Substitutions in a minibinder against a KaiB domain-containing protein

A leucine on a surface loop marked the middle of the site, with a helix bearing a methionine to one side and an asparagine-rich edge to the other. The target was a KaiB domain-containing protein from Pseudomonadota, and the binder was a helical miniprotein of 77 residues. Every structure and every effect on binding described here was computed, and none was measured.

Target sequence: MSRSRNPDKASGTAATTVVVMRLYIAGSAPNSIQAIANLEAICREHLKGIHKLEIVDILEQPQRAMADGVLVTPSLTKVSPLPAANVVGNLNDKNKVLLALGIKGKVA

Starting binder sequence: SEEESRRILRRHDRGDYRPVLRELVRRMPGVLTEAAREVADIVLRNGPEDPALAAYGYSPAQIRLSFKTFYLAMISQ

Predicted complex (target, then binder):
């Protein structure tokens, strides 16, 4: 009876929290390109369908980065869920990024 | 002041990045993230070529561009 309702039961996945992120970059610099690629891979592997990512170029919109306290790019800001977090660099340390995003306390 | 800002920018363009960085740390409208303060400390103490910064994927040119970009935005407000 209850087995035929659906595989995406509201109680199991309805409370899924969307991770909202903003990645600050500087144009097409090599480390900006690498940060985008690394973050997209992390999102695909760990946040598929449950994230929103905005990419902001400081060469076009520096004030948005300044409001977030960003001093260097690339810089990733987790906007929600709380607590807020920030990671800098090309995001090559997957475990550090996952920890900041609140996905898990420790990988392996 | 306008004169001070021009002097700071000229020094930055000649490779003296510290006056710009000090002004950014002092005047940034948002509270600097912990990571931003850490990077700033490394640059102020050891310079933009420190291996710790390279491990993040930062080049000296990228750091100087970011600092100048933010400083220009800050003084134009």
């Amino acid at each position: 009876m209850s087995r035929s309702r659906n595989p995406d039961k509201a109680s199991g996945t309805a409370a899924t929290t969307v991770v909202v992120m903003r990645l600050y970059i500087a144009g097409s610099a090599p480390n900006s390109i690498q940060a985008i690629a690394n973050l997209e891979a992390i999102c695909r592997e760990h946040l598929k369908g449950i994230h929103k990512l905005e990419i902001v170029d400081i060469l076009e919109q520096p004030q948005r980065a300044m409001a977030d306290g960003v001093l260097v790019t690339p810089s990733l800001t987790k906007v929600s869920p709380l607590p807020a977090a920030n990671v800098v660099g090309n995001l090559n340390d997957k475990n550090k990024v996952l920890l900041a995003l609140g996905i898990k306390g420790k990988v392996a | 002041s306008e004169e001070e800002s021009r002097r700071i920018l000229r020094r930055h363009d000649r490779g003296d990045y510290r006056p710009v960085l000090r002004e950014l740390v002092r005047r940034m409208p948002g509270v600097l993230t912990e990571a931003a303060r850490e990077v700033a400390d490394i640059v102020l103490r050891n310079g933009p070529e420190d291996p710790a910064l390279a491990a993040y994927g930062y080049s000296p040119a990228q750091i100087r561009l970011s600092f100048k970009t933010f400083y220009l935005a800050m003084i134009s407000q």

In the starting model, binder residues L21, L24, M28 and F70 surrounded that leucine, target L71, while binder V39, Y58 and F67 covered the neighbouring target V72. The binder's fifth helix ran across the site from target N31 to target M66. Each round was compared with the parent sequence, meaning the best design up to that point.

1. F67S lowered the predicted affinity. The phenylalanine, on the binder's fifth helix, had rested against target V72, whereas serine found no lasting partner. The adjacent binder S66 also lost its hydrogen bond to target T73. A small polar side chain probably left this nonpolar part of the target loop poorly covered, and the starting design remained the parent sequence.

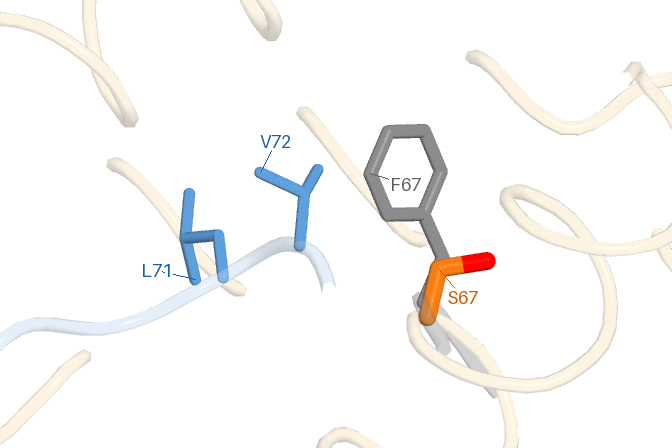
F67S beside target L71 and V72, with the old side chain in gray, the new one in orange and target residues in blue. These views use one predicted model apiece and draw its polar contacts as dashes; the text goes by what most predictions agree on, which may be fewer bonds.

2. Q62E came out ahead in the prediction and was carried forward. Glutamine, early in the fifth helix, had touched target N31 and hydrogen-bonded to target T73. Glutamate instead lay against target A29 and N31 and bonded to both the side chain and the backbone of N31. That asparagine sits at the start of a target helix, where free backbone NH groups plausibly suited a carboxylate.

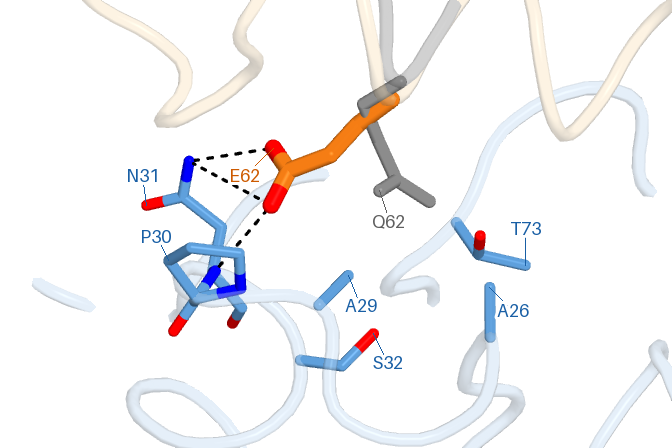
Q62E among target A29, P30, N31, S32 and T73.

3. M28E with F70D was predicted to be very harmful, and both were dropped. Binder F70 had filled a broad patch formed by target I58, P62, A65, M66, V70 and L71, which aspartate only grazed. Glutamate at binder loop position 28 gave up the methionine's contacts with target M66 and L71. Placing charges against a greasy surface was the likely cost, although the share of each substitution could not be separated.

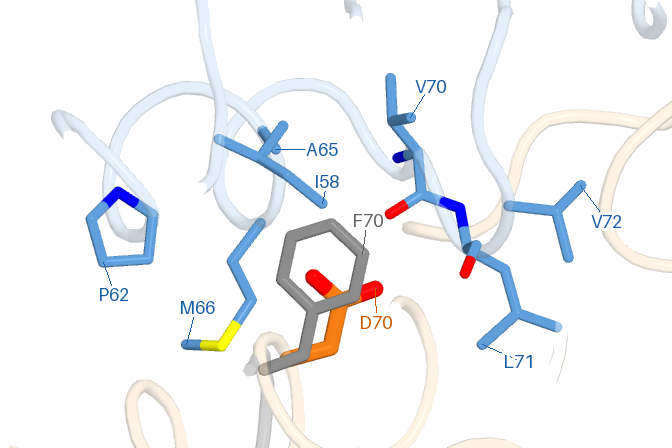
F70D facing target I58, P62, A65, M66, V70 and L71.

4. Together, L24H, L65I and F67A fell far behind the parent sequence in the prediction. Histidine in the second helix still reached target L71, but isoleucine kept little of the leucine's contact with target L59, and alanine lost the ring's hold on target L71 and V72. The hydrogen bonds from binder S66 to target T73 also disappeared. This echoed round 1 and made F67A a plausible contributor.

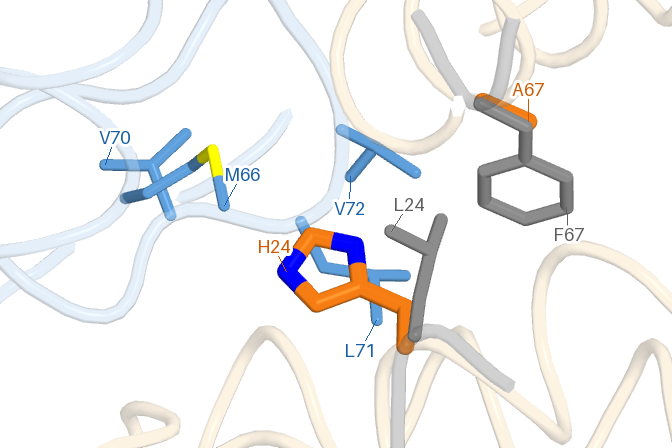
L24H and F67A near target M66, V70, L71 and V72.

5. With F67V, predicted affinity was lower, and phenylalanine was retained. Valine only brushed target L71, where the ring had lain against both L71 and V72. Since serine had also fallen behind, nonpolar character alone appeared insufficient: binder position 67 seemed to need enough length and bulk to reach the target loop.

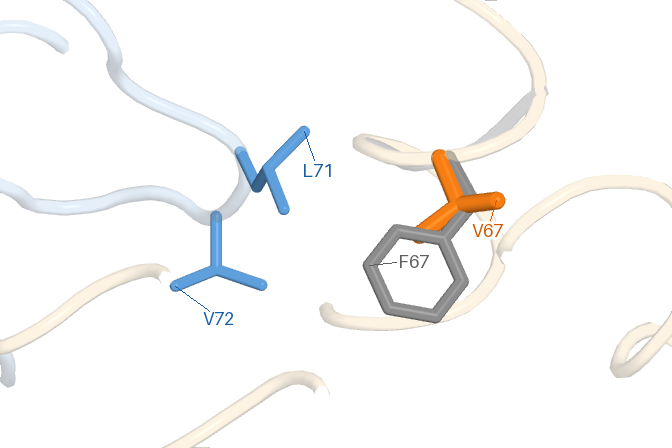
F67V next to target L71 and V72.

6. E62Y gave a much lower predicted affinity and was discarded. Tyrosine touched target N31 and bonded to the backbone of target T73, but the glutamate's hydrogen bonds to N31 were gone, as was the backbone bond from binder Y56 to target N90. A bulky neutral ring was probably a poor replacement for a compact charged acceptor at this helix end.

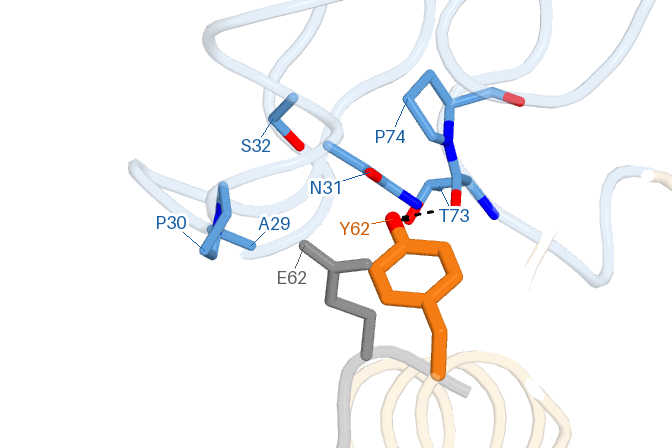
E62Y with target A29, N31, T73 and P74.

7. Y58L and M74F were jointly predicted to be helpful, and both entered the parent sequence. Leucine in the loop before the fifth helix stayed against target V72 and G89, while giving up the tyrosine's hydrogen bonds to the backbone of target P74 and G89. Phenylalanine met target M66, as methionine had. Binder G57 gained a backbone bond to target N90, and binder I63 reached target V72, so the region may have settled more closely. Neither substitution was tested alone.

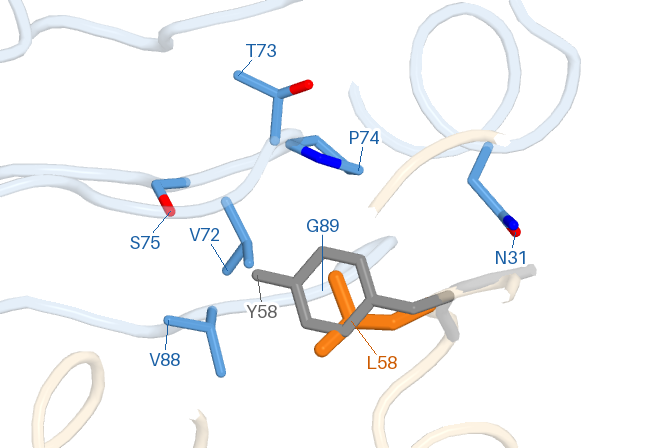
Y58L among target V72, T73, P74, V88 and G89.

8. F70L was predicted to be harmless, but brought no gain and was not adopted in this round. Leucine held target P62 and L71, a smaller footprint than the ring's, while binder L65 and F67 picked up contacts with target L59 and L71, respectively. An aromatic ring did not appear essential on this nonpolar patch.

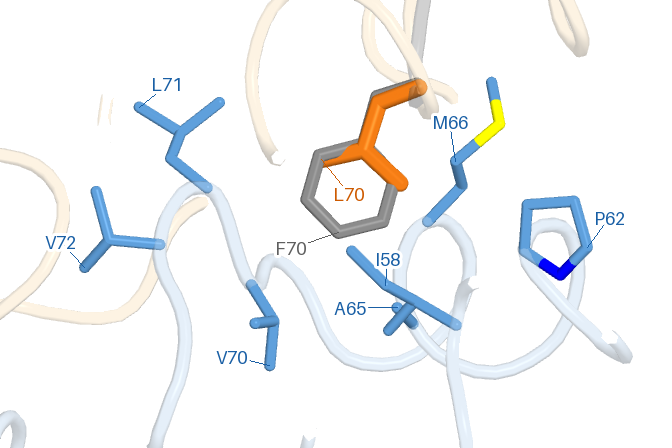
F70L facing target I58, P62, M66 and L71.

9. The combination of L58V, E62Q and A73G came out far behind in the prediction. Glutamine kept a hydrogen bond to the side chain of target N31 but lost the one to its backbone. Valine touched target V72 and V88 instead of V72 and G89, and glycine barely reached target P62, where alanine had rested. The binder's backbone bonds to target N90 vanished too. Reversing round 2 probably explained part of the drop, and the parent sequence stood.

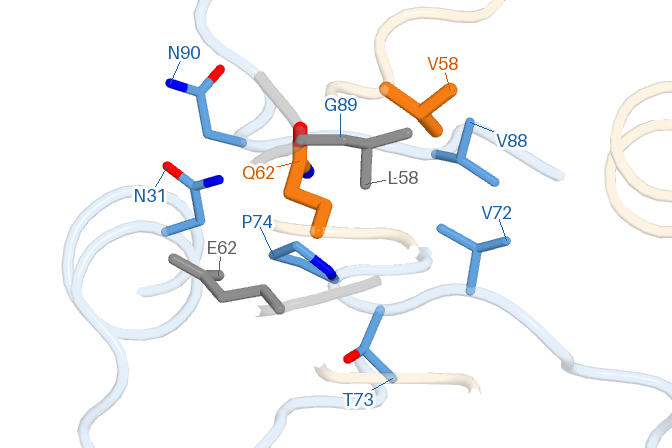
E62Q and L58V near target N31, V72, V88, G89 and N90.

10. P29W, G57H and S66T left predicted affinity about level and were not kept. Binder position 29 had no stable contact either way. Histidine traded the glycine's backbone bond to target N90 for one to target N31, and leaned on target N90 and N92. Threonine, which shares serine's hydroxyl, still bonded to the side chain of target T73, and its new contact with target I58 may have offset the lost bond to the T73 backbone.

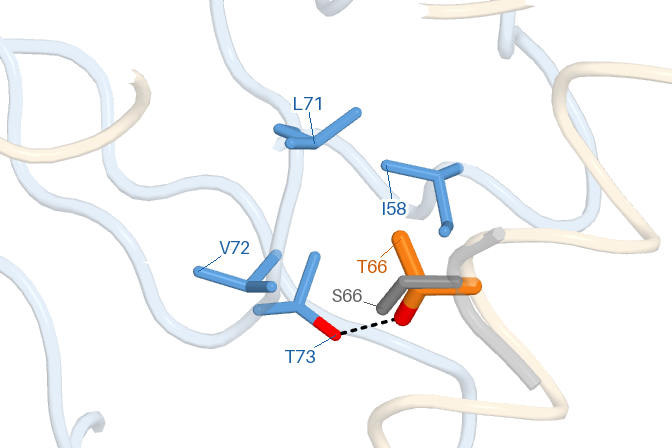
S66T beside target I58, L71, V72 and T73.

11. Predicted affinity was far lower with E62K and I63L, so neither was retained. Lysine lay beside target N31 without the glutamate's hydrogen bonds, and leucine made only a glancing contact with target V72, which isoleucine had covered. A positive charge would be expected to suit the start of a helix poorly, in line with the other variants at binder position 62, though I63L may have added to the loss.

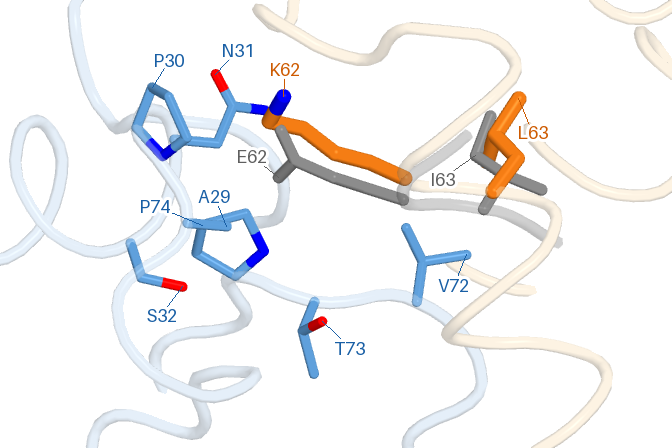
E62K and I63L with target A29, N31, V72 and T73.

12. Y17P, Y56M and F70L came out ahead in the prediction and formed the new parent sequence. Binder position 17 had no lasting target contact before or after. Methionine in the fourth helix loosened the tyrosine's contact with target V88 and lost its backbone bond to target N90. Leucine sat on target P62, M66 and L71, and binder F67 regained target L71 and V72. F70L alone had been neutral, so the gain presumably involved the other substitutions, but the contacts did not clearly explain it.

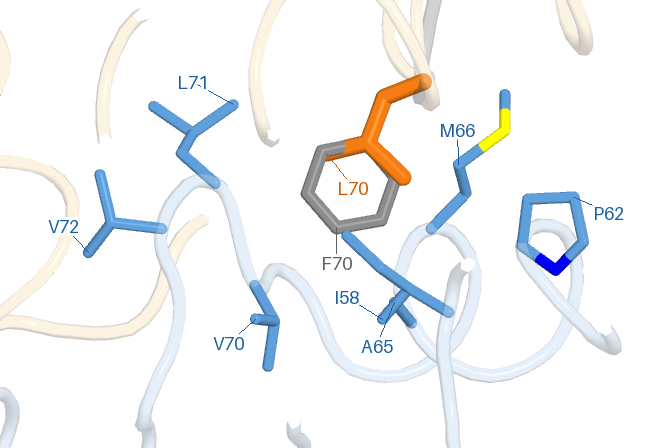
F70L against target P62, A65, M66, V70 and L71.

13. V31R with E34R made little difference to the prediction, and the parent sequence was unchanged. Arginine at binder loop position 31 skimmed target D68 and G69, as valine had, without forming a stable salt bridge. At position 34, in the third helix, a faint contact with target N86 disappeared. Both positions seemed too peripheral for their charge to matter much.

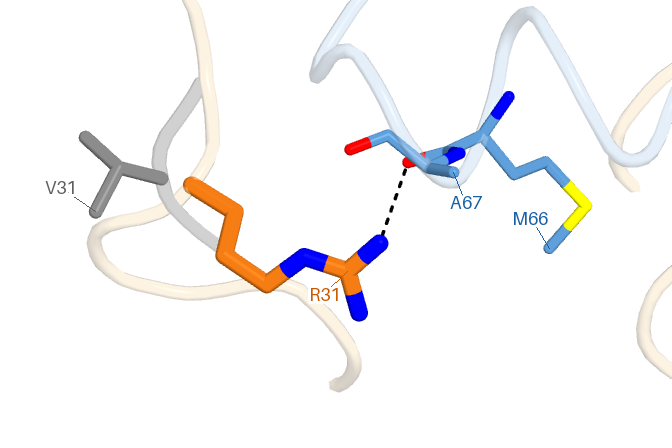
V31R near target M66 and A67.

14. A36S and A73Y were predicted to be harmless together, and were not carried forward. Serine in the third helix kept the alanine's contact with target L71 and added hydrogen bonds to the backbone of target G69 and L71. Tyrosine extended binder position 73 from target P62 onto Q63 and M66. The added contacts brought no clear benefit, perhaps because polar groups must shed water to enter an interface.

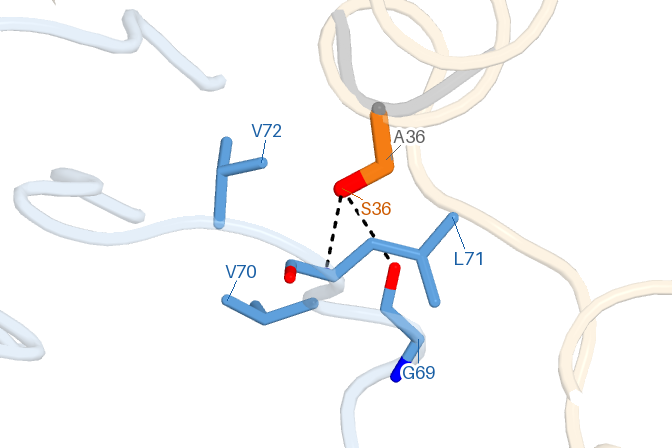
A36S beside target G69, V70, L71 and V72.

15. M28R, A55E and M56K finished about even with the parent sequence in the prediction and were set aside. Arginine lost the methionine's contacts with target G69 and L71, but stayed against target M66 and bonded to its backbone. Binder E55 and K56 replaced faint contacts with bonds from their backbones to target N92 and N90, respectively. The lysine also came near target K96, so repulsion may have cancelled some of the gain.

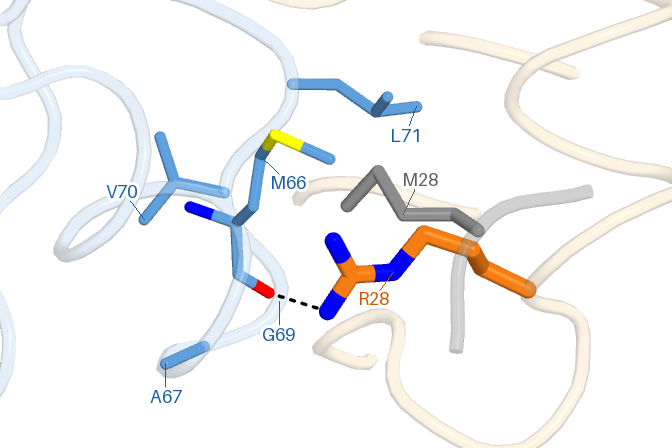
M28R with target M66, G69 and L71.

16. T69K had no clear effect on predicted affinity, and threonine stayed. Lysine, midway along the fifth helix, preserved the contacts with target I58 and L59, reached target P62 and hydrogen-bonded to the L59 backbone. Its long carbon chain probably supplied the same nonpolar cover, while a bond close to solvent added little.

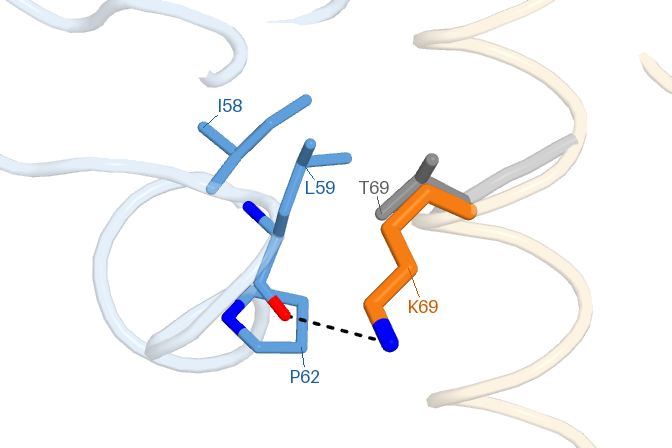
T69K next to target I58, L59 and P62.

17. Pairing A36S with A61E was neutral in the prediction, and the parent sequence was kept. Serine again added bonds to the backbone of target G69 and L71 while maintaining the contact with L71. Binder position 61 had no steady partner as alanine or glutamate. As in round 14, the hydroxyl appeared to fit without improving on alanine.

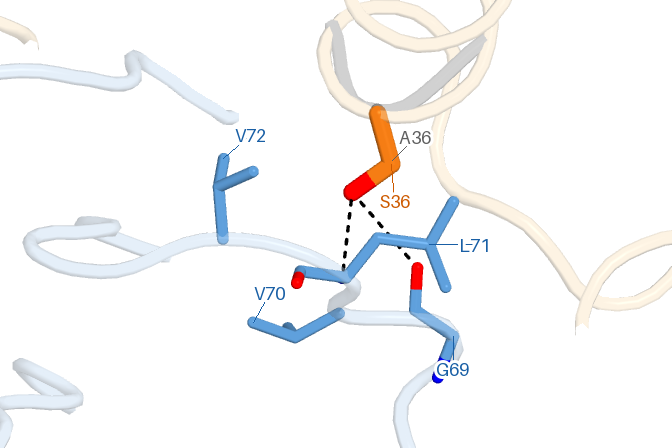
A36S alongside target G69, V70, L71 and V72.

18. P29W with G57N left predicted affinity essentially unchanged, and neither was adopted. Tryptophan lost the proline's slight contact with target M66. Asparagine exchanged the glycine's backbone bond to target N90 for contacts with target G89 and N90 and a hydrogen bond to target N92. Taken with round 10, this suggested that the polar edge accepted several roughly equivalent arrangements.

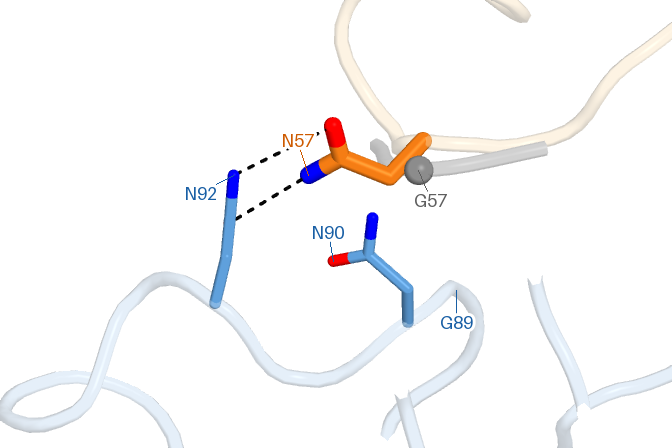
G57N near target G89, N90 and N92.

The best design was the one from round 12. It carried Y17P, Y56M, Y58L, Q62E, F70L and M74F, and came out far ahead of the start in the prediction, with a confidently modelled interface.

Final binder sequence: SEEESRRILRRHDRGDPRPVLRELVRRMPGVLTEAAREVADIVLRNGPEDPALAAMGLSPAEIRLSFKTLYLAFISQ

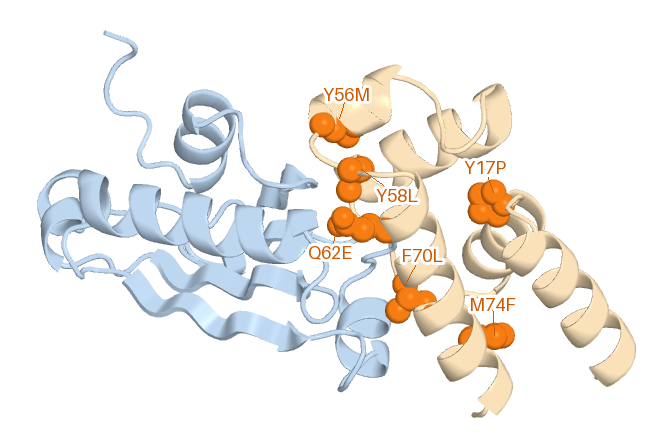
The final complex, with the target in pale blue, the binder in pale orange and side chains that differ from the start as orange spheres.

The predictions favored nonpolar cover over target L71 and V72, supplied by binder L24, M28, L32, A36, V39, L58, I63 and F67. Position 67 did best with a large side chain, as phenylalanine outranked both serine and valine. Binder L70, A73 and F74 continued this cover over target P62 and M66, and leucine and phenylalanine served about equally at position 70.

Among polar contacts, the clearest preference was for glutamate at binder position 62, bonded to the side chain and backbone of target N31. The favored design also kept a small hydroxyl side chain at position 66 facing target T73, and backbone bonds from binder T33, A35 and G57 to target G69, N86 and N90, respectively. Extra hydrogen bonds from binder positions 36 and 69 brought no evident gain. The predictions argued against replacing binder E62, shrinking binder F67, or placing acidic residues at both positions 28 and 70, opposite the target's nonpolar surface.